Biochemist: The target is a bacterial purine nucleoside phosphorylase: MSLLEQCIIPEWPAPKNVRALQTTRNGGISAAPYDSFNLSSYVGDDPVAVTRNRELLQTVLPGEPLWLQQVHGITVADADHATQPVKADASISSQPGSVCVAMTADCLPVLLCNDRGSVVSAVHAGWRGLCDGVIEQTAYAMDEPGHALMAWMGPAIGANAFEVGDEVRAEFIAKNPQAAAAFRQNLPGKWLADIYHLARLRLSDLGITRVYGGGLCTYTDSKKFFSFRRDNVTGRMGTFIWLEQ

The starting nanobody is: QVQLVESGGGLVQTGDSLRLSCAASGRTYTLLAMGWFRQAPGKERELVAAIKTFSGRTYYADFAKGRFTISRDNAKNMLYLRMSSLKPEDTAVYYCAAAGGRPNIDNPEDYDYWGQGTQVTVSS

Folding the sequences together gives this model.
Amino acid sequence: MSLLEQCIIPEWPAPKNVRALQTTRNGGISAAPYDSFNLSSYVGDDPVAVTRNRELLQTVLPGEPLWLQQVHGITVADADHATQPVKADASISSQPGSVCVAMTADCLPVLLCNDRGSVVSAVHAGWRGLCDGVIEQTAYAMDEPGHALMAWMGPAIGANAFEVGDEVRAEFIAKNPQAAAAFRQNLPGKWLADIYHLARLRLSDLGITRVYGGGLCTYTDSKKFFSFRRDNVTGRMGTFIWLEQ
Amino acid sequence: QVQLVESGGGLVQTGDSLRLSCAASGRTYTLLAMGWFRQAPGKERELVAAIKTFSGRTYYADFAKGRFTISRDNAKNMLYLRMSSLKPEDTAVYYCAAAGGRPNIDNPEDYDYWGQGTQVTVSS
């Protein structure tokens, strides 16, 4: 089965020249517990396996992605000009052939593009970066009004599995009281968080109302996705976006 | 972790042109904005011109419109300010500044990194 048959192609009304790709855990050569398509060099996998898995992507990508050293912050990197290593949780490109990527195993990957197909971004939105404004930082960098942007949300830990404490809920509600609707109490002091709903609220505040994807659970679908919350020591999937000429 | 070094200041006559340069080094690929500010003796630091680093959109103070041009070479991490038709009231220390966060573009407190400044003196 080809690598592309293992991947998800975002279904969104992006311009024809905007290309995007979501990997799953399948289609690579990593051994357990990273079996099989781990893309991260920061999780303890065999570096040879990671290199070979990344080489498989070159059959479908127009160039080497700007791989990020993600730190759950809000920093956005310029994928057109930056050279590795790069500490950031998002990247942006306006040049054909530059590839933006977010790596995840439960954290929310978000892709953004504009209607003209002239700027694209990939965002790693863990709950801390999401709450601290990584989406807002990225939209600022794209320098487009919100109505000219659209978003695609890739596989993250779903609302039936993402257990958090009172402190996480309090931080989101402090930013926006409407965030309370994204939490359902499971046990005393414990909440199930809908990170997709939380992201939609942040996007909506920016005027980005065309939001696609979501509705997957990396925790529950263990055959298709890596999940840190489920497995602790595990691989990372990639969510890619780029411009064609 | 961004360093900014200005050059190109000096003494010029009314009506002359001058180009300021700012070399940025370090973690420059994450900057959201860069700009030139100036401070005359006894006055507060004020925006001259700014540029959003990813989009290239430019902003100018009213006194600079039509006389000054900001530009950036993203590949070389250089910021420029070309000043023409200089007047004695343009006499100031000119600072290169950069923001890693989302600045209010004309607010110096929102810029995280600053150069040491370069003196521009315009004589009558």
């Amino acid at each position: 089965m080809s690598l592309l048959e293992q991947c998800i192609i975002p279904e969104w009304p992006a311009p024809k020249n905007v290309r995007a790709l979501q990997t799953t855990r399948n289609g690579g050569i990593s051994a357990a517990p990273y079996d099989s398509f781990n893309l991260s060099s920061y999780v303890g996998d065999d570096p040879v396996a990671v290199t070979r898995n990344r080489e498989l992507l070159q059959t479908v990508l127009p160039g080497e992605p700007l791989w990020l050293q993600q730190v759950h912050g809000i920093t956005v990197a310029d994928a057109d000009h930056a050279t590795q290593p790069v500490k950031a949780d998002a990247s942006i490109s306006s040049q054909p052939g530059s590839v933006c990527v977010a790596m995840t195993a439960d954290c929310l990957p978000v892709l953004l593009c504009n209607d003209r197909g002239s700027v694209v971004s990939a965002v790693h939105a863990g709950w801390r970066g999401l709450c601290d404004g990584v989406i807002e930082q990225t939209a600022y960098a794209m320098d487009e009004p919100g109505h000219a942007l659209m978003a695609w949300m890739g596989p993250a830990i779903g609302a039936n599995a993402f257990e958090v404490g009172d402190e996480v809920r309090a931080e989101f509600i402090a930013k926006n009281p409407q965030a309370a609707a994204a939490f359902r109490q499971n046990l005393p002091g414990k909440w199930l968080a809908d990170i997709y709903h939380l992201a939609r609220l942040r996007l909506s505040d920016l005027g980005i109302t065309r939001v696609y994807g979501g509705g997957l659970c990396t925790y529950t679908d263990s055959k298709k996705f890596f999940s840190f919350r489920r497995d602790n020591v595990t691989g990372r999937m990639g969510t890619f976006i780029w411009l064609e000429q | 972790q961004v360093q900014l070094v200005e050059s190109g200041g000096g003494l010029v006559q009314t009506g002359d042109s001058l180009r300021l340069s700012c070399a940025a080094s370090g973690r420059t690929y994450t900057l959201l904005a860069m700009g030139w500010f100036r401070q005359a003796p006894g006055k507060e630091r004020e925006l001259v011109a700014a540029i959003k680093t990813f989009s290239g959109r430019t902003y100018y103070a009213d006194f600079a419109k039509g006389r000054f041009t900001i530009s950036r070479d993203n590949a070389k991490n250089m910021l420029y300010l070309r000043m023409s038709s200089l007047k004695p009231e343009d006499t100031a220390v000119y600072y290169c500044a950069a923001a890693g966060g989302r600045p209010n573009i004309d607010n110096p407190e929102d810029y995280d990194y600053w150069g040491q400044g370069t003196q521009v003196t315009v004589s009558s």

Structural biologist: Every structure and binding outcome we discuss is computed rather than measured.

Biochemist: Numbering each chain sequentially, what does G100->E in the nanobody's CDR3 do?

Structural biologist: The glycine's backbone hydrogen-bonds to the target's Q137. The substitution is predicted to strengthen binding and is kept. Glutamate retains that bond and adds no steady contact, so the contacts don't explain the gain.

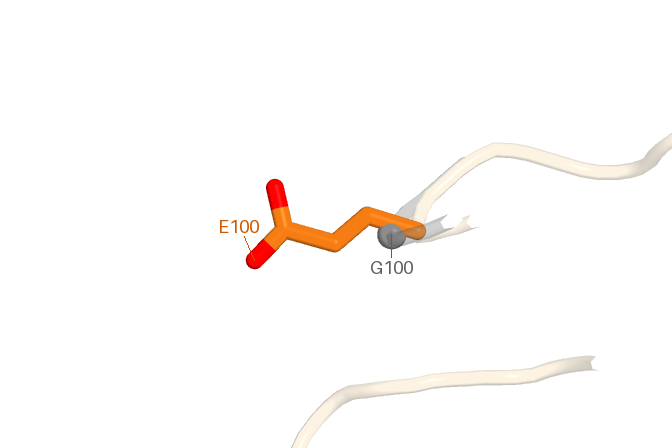
G100->E, with no target residue near enough to draw; close-ups show old side chains in gray, new ones in orange and target residues in blue. Dashes in these pictures mark polar contacts in a single prediction; the text counts only contacts that most of the models share.

Biochemist: What about adding A33->T in CDR1, where alanine has no steady target contact?

Structural biologist: This mutant comes out ahead in the prediction and becomes the best design so far. Threonine hydrogen-bonds to the target's Y140. Its new hydroxyl probably outweighs the losses nearby: the nanobody's L32 and F54 leave the target's Q137 and V76, respectively, and the nanobody's P103 loses its backbone bond to Y140.

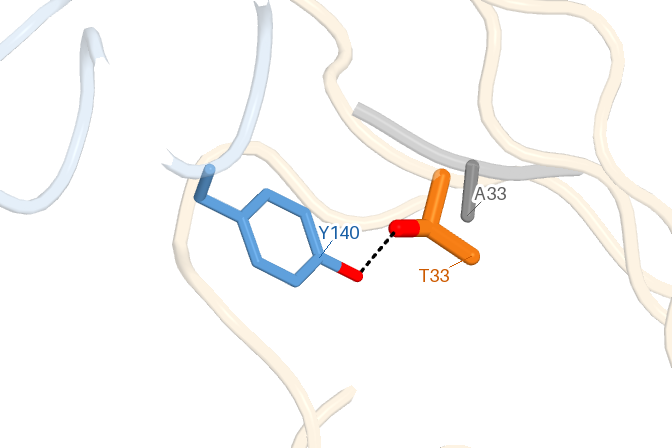
A33->T beside the target's Y140.

Biochemist: And K52->Y in CDR2?

Structural biologist: Lysine lies against the target's Y140 and D143, hydrogen-bonding to the former's backbone and forming a salt bridge with the latter. Tyrosine is predicted to weaken binding greatly. No reliable binding arrangement emerges, so I can't describe its contacts, but losing the positive charge beside D143 is a plausible cause.

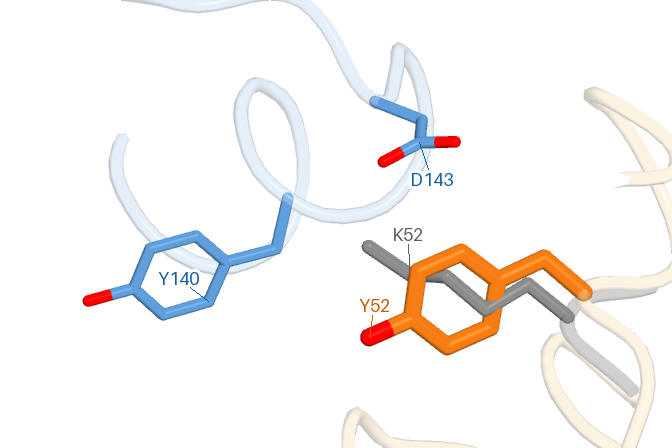
K52->Y with the target's Y140 and D143.

Biochemist: In CDR3, P103 only grazes the target's Y140. How does P103->E fare?

Structural biologist: It comes out far behind in the prediction. Glutamate also just grazes Y140, so contacts offer little explanation. Proline restricts the backbone, and may be holding the loop in a useful shape.

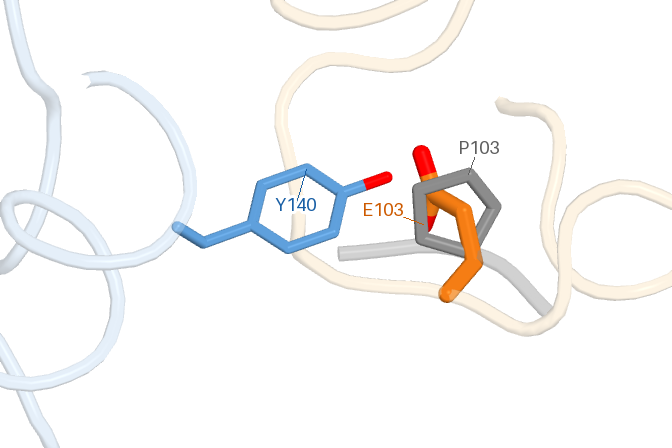
P103->E near the target's Y140.

Biochemist: What happens with R102->T, next door?

Structural biologist: Arginine rests against the target's E136, Q137 and Y140, and hydrogen-bonds to Q137. The substitution is predicted to weaken binding sharply. Threonine still touches Q137 and Y140 but loses E136 and the hydrogen bond, while the target's A77 trades contact with the nanobody's T30 for Y29. Arginine's reach and charge may suit this polar, partly acidic patch.

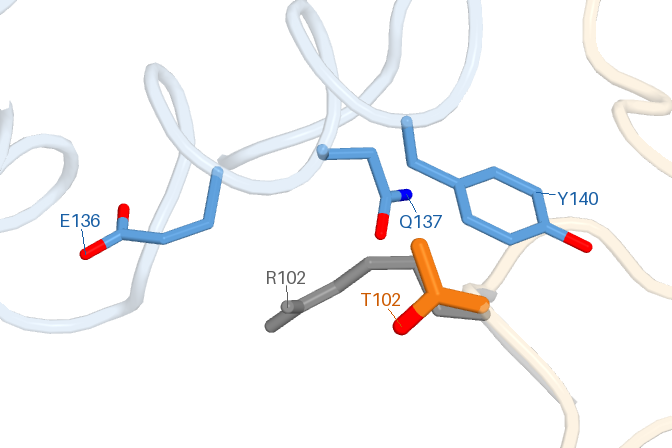
R102->T with the target's E136, Q137 and Y140.

Biochemist: And G101->I, where the CDR3 glycine hardly meets the target's Q137?

Structural biologist: That is predicted to strengthen binding, so it joins E100 and T33 in the best design so far. Isoleucine nestles against the target's I74, and the nanobody's E100 now touches the target's T75. Burying hydrophobic surface between the isoleucines probably helps.

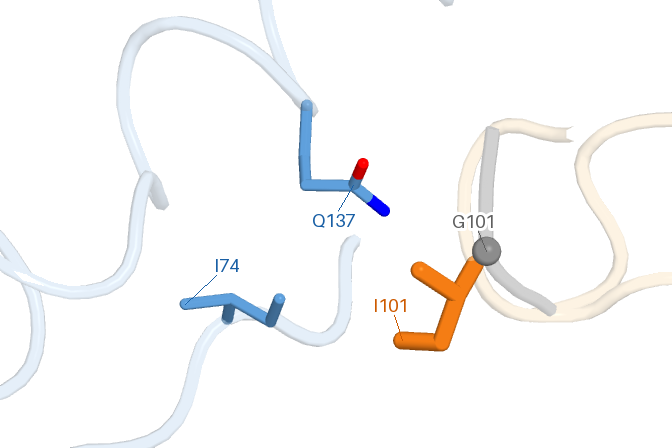
G101->I with the target's I74 and Q137.

Biochemist: With that in place, what does R102->V do?

Structural biologist: Here arginine contacts the target's Q137 and Y140, and its backbone hydrogen-bonds to Q137. The mutant comes out behind in the prediction. Valine preserves those interactions, though the nanobody's E100 leaves the target's T75. As with threonine, I suspect a short, neutral side chain is a poor substitute for a long, charged one.

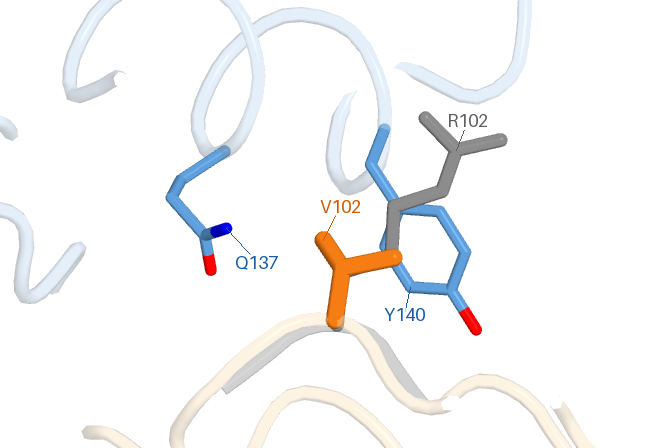
R102->V with the target's Q137 and Y140.

Biochemist: How does K52->Y behave now that the nanobody carries I101?

Structural biologist: Lysine still has its salt bridge to the target's D143 and its bond to the Y140 backbone. Tyrosine again comes out far behind in the prediction. It leans on Y140 but makes neither polar interaction. The nanobody's R57 also loses close contact with D143, and its R27 loses a hydrogen bond to the target's K87 backbone. Aromatic contact apparently cannot replace what lysine's charged tip provides.

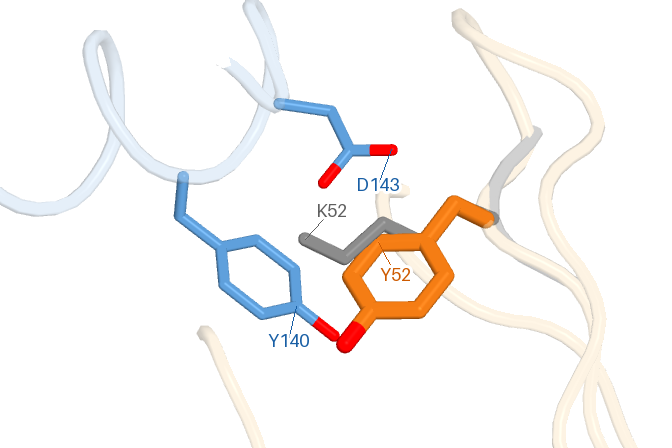
K52->Y in the I101 background, with the target's Y140 and D143.

Biochemist: The nanobody's P103 now sits against the target's Y140. What about P103->L?

Structural biologist: It is predicted to weaken binding. Leucine merely brushes Y140. The nanobody's R27 and K52 lose their bonds to the target's backbone, and its E100 leaves the target's T75. Such scattered losses would fit a change in loop shape that disturbs the whole fit.

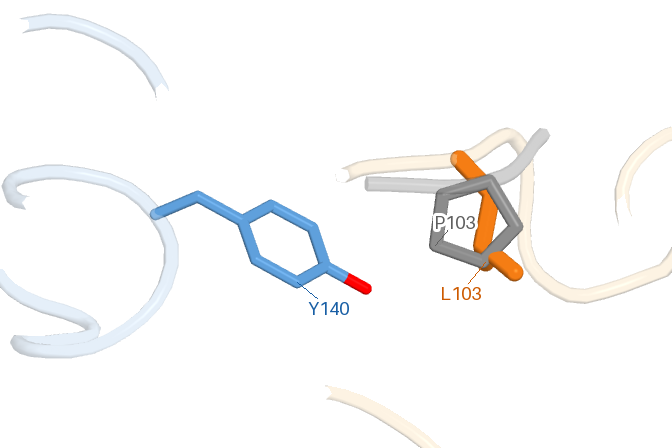
P103->L beside the target's Y140.

Biochemist: Back in CDR1, what does Y29->I do?

Structural biologist: Tyrosine touches the target's A82 and shares a backbone-to-backbone hydrogen bond with its D78. The mutant falls far behind in the prediction. Isoleucine finds no steady contact, and the nanobody shifts. Its T30 exchanges the target's T75 and A77 for a hydrogen bond to D78, its L31 meets the target's V76 and A77, and its R27 releases the target's K87. The ring may help seat the loop so that the backbones can pair.

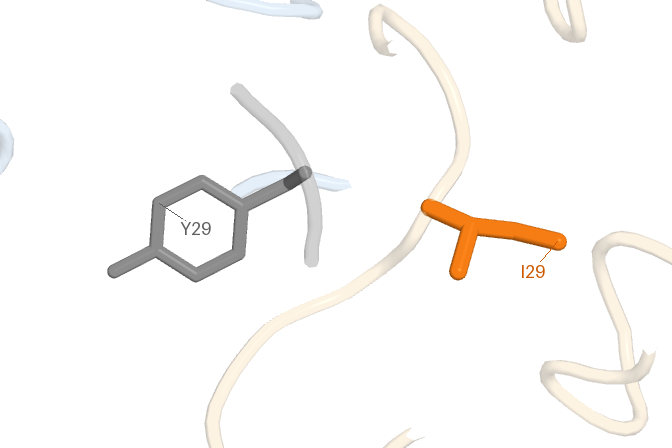
Y29->I, with the old binder overlaid on the new pose and no target residue near enough to draw.

Biochemist: And P103->F, replacing the proline's contact with the target's Y140 with an aromatic side chain?

Structural biologist: That is predicted to weaken binding substantially. Phenylalanine makes no steady target contact, and the nanobody's R27 and E100 lose their partners. Acidic, aliphatic and aromatic replacements all trail, which suggests proline's compact, rigid ring is what matters.

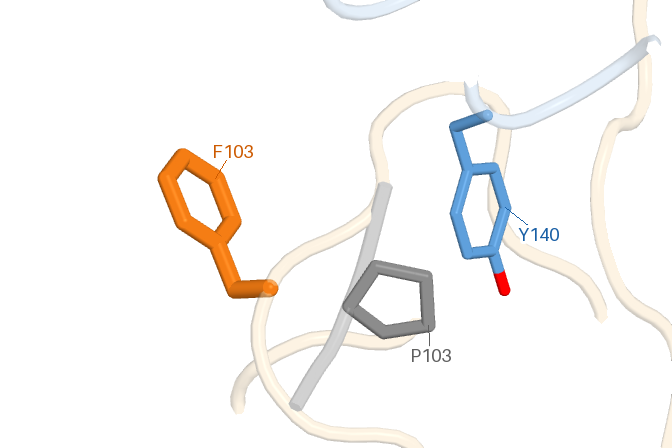
P103->F near the target's Y140.

Biochemist: What about R102->W, where arginine lies along the target's Q137 and Y140?

Structural biologist: It comes out well behind in the prediction, by a large margin. Tryptophan keeps those contacts and the backbone bond to Q137, and even reaches the target's E136, while the nanobody's E100 leaves the target's T75. Size alone seems insufficient: like threonine and valine, tryptophan lacks arginine's charge and flexibility.

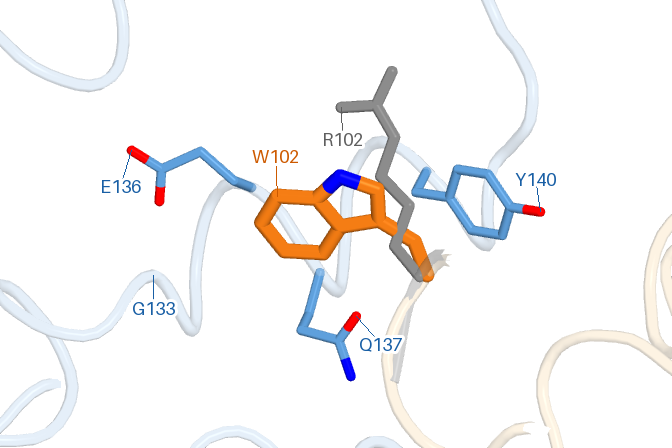
R102->W with the target's G133, E136, Q137 and Y140.

Biochemist: How does T30->F in CDR1 fare?

Structural biologist: Threonine fits against the target's T75, V76 and A77. The substitution is predicted to weaken binding. Phenylalanine retains only T75, and although the nanobody's Y29 picks up A77, its R27 and E100 lose their contacts. The ring is probably too bulky to lie snugly along this strand.

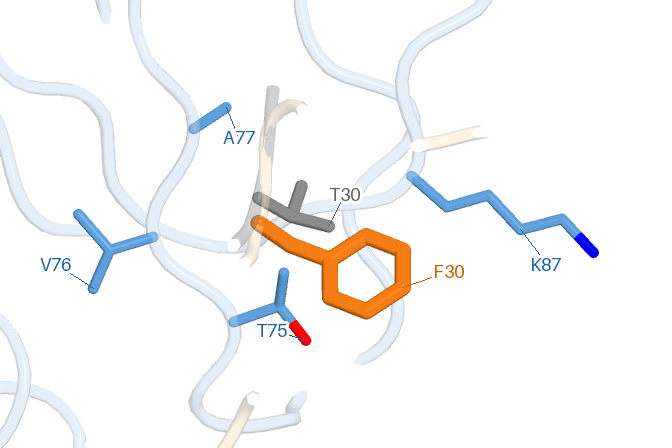
T30->F with the target's T75, V76, A77 and K87.

Biochemist: And L32->I, where the CDR1 leucine touches the target's Y140?

Structural biologist: Predicted binding is essentially unchanged, so leucine stays. Isoleucine keeps Y140 and adds the target's A141, while the nanobody's R27, E100 and P103 lose contacts. These similar hydrophobic side chains seem to serve about equally.

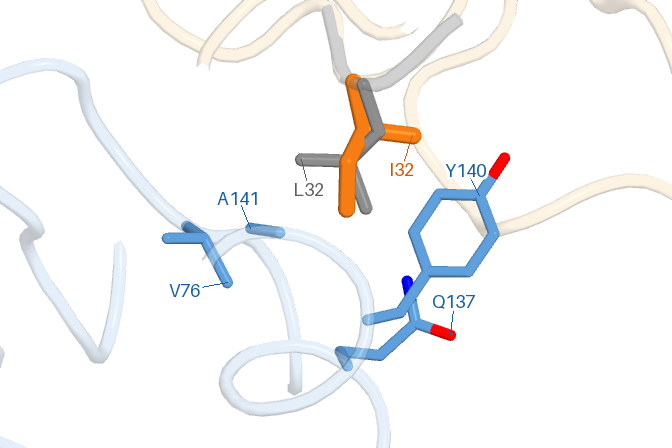
L32->I with the target's V76, Q137, Y140 and A141.

Biochemist: Which design is best overall?

Structural biologist: The one carrying A33->T/G100->E/G101->I, which comes out far ahead of the start in the prediction, with a confidently modelled interface. Its sequence is: QVQLVESGGGLVQTGDSLRLSCAASGRTYTLLTMGWFRQAPGKERELVAAIKTFSGRTYYADFAKGRFTISRDNAKNMLYLRMSSLKPEDTAVYYCAAAEIRPNIDNPEDYDYWGQGTQVTVSS

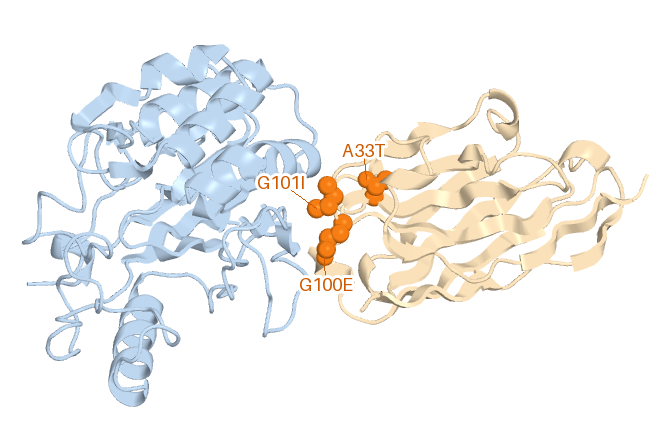
The final complex, with the target pale blue, the binder pale orange and side chains that differ from the start as orange spheres.

Biochemist: So what does this target want from a binder?

Structural biologist: Around the target's Q137 and Y140, the predictions favor a small hydrogen-bonding side chain at nanobody position 33, leucine or isoleucine at 32, arginine at 102 and proline at 103. For the target's D143, they favor positive charge from the nanobody's K52. Its S55 and R57 also bond to D143, and its F54 covers a patch including the target's I92 and V119, though none of these was varied.

Along the target's stretch from I74 to A82, they favor a hydrophobic side chain at nanobody position 101, compact threonine at 30 and tyrosine at 29. Glutamate is preferred to glycine at 100, for unclear reasons. They argue against aromatic rings at 30, 52, 102 and 103, against trading Y29 for isoleucine, and against giving up the charges at 52 and 102 or the proline at 103.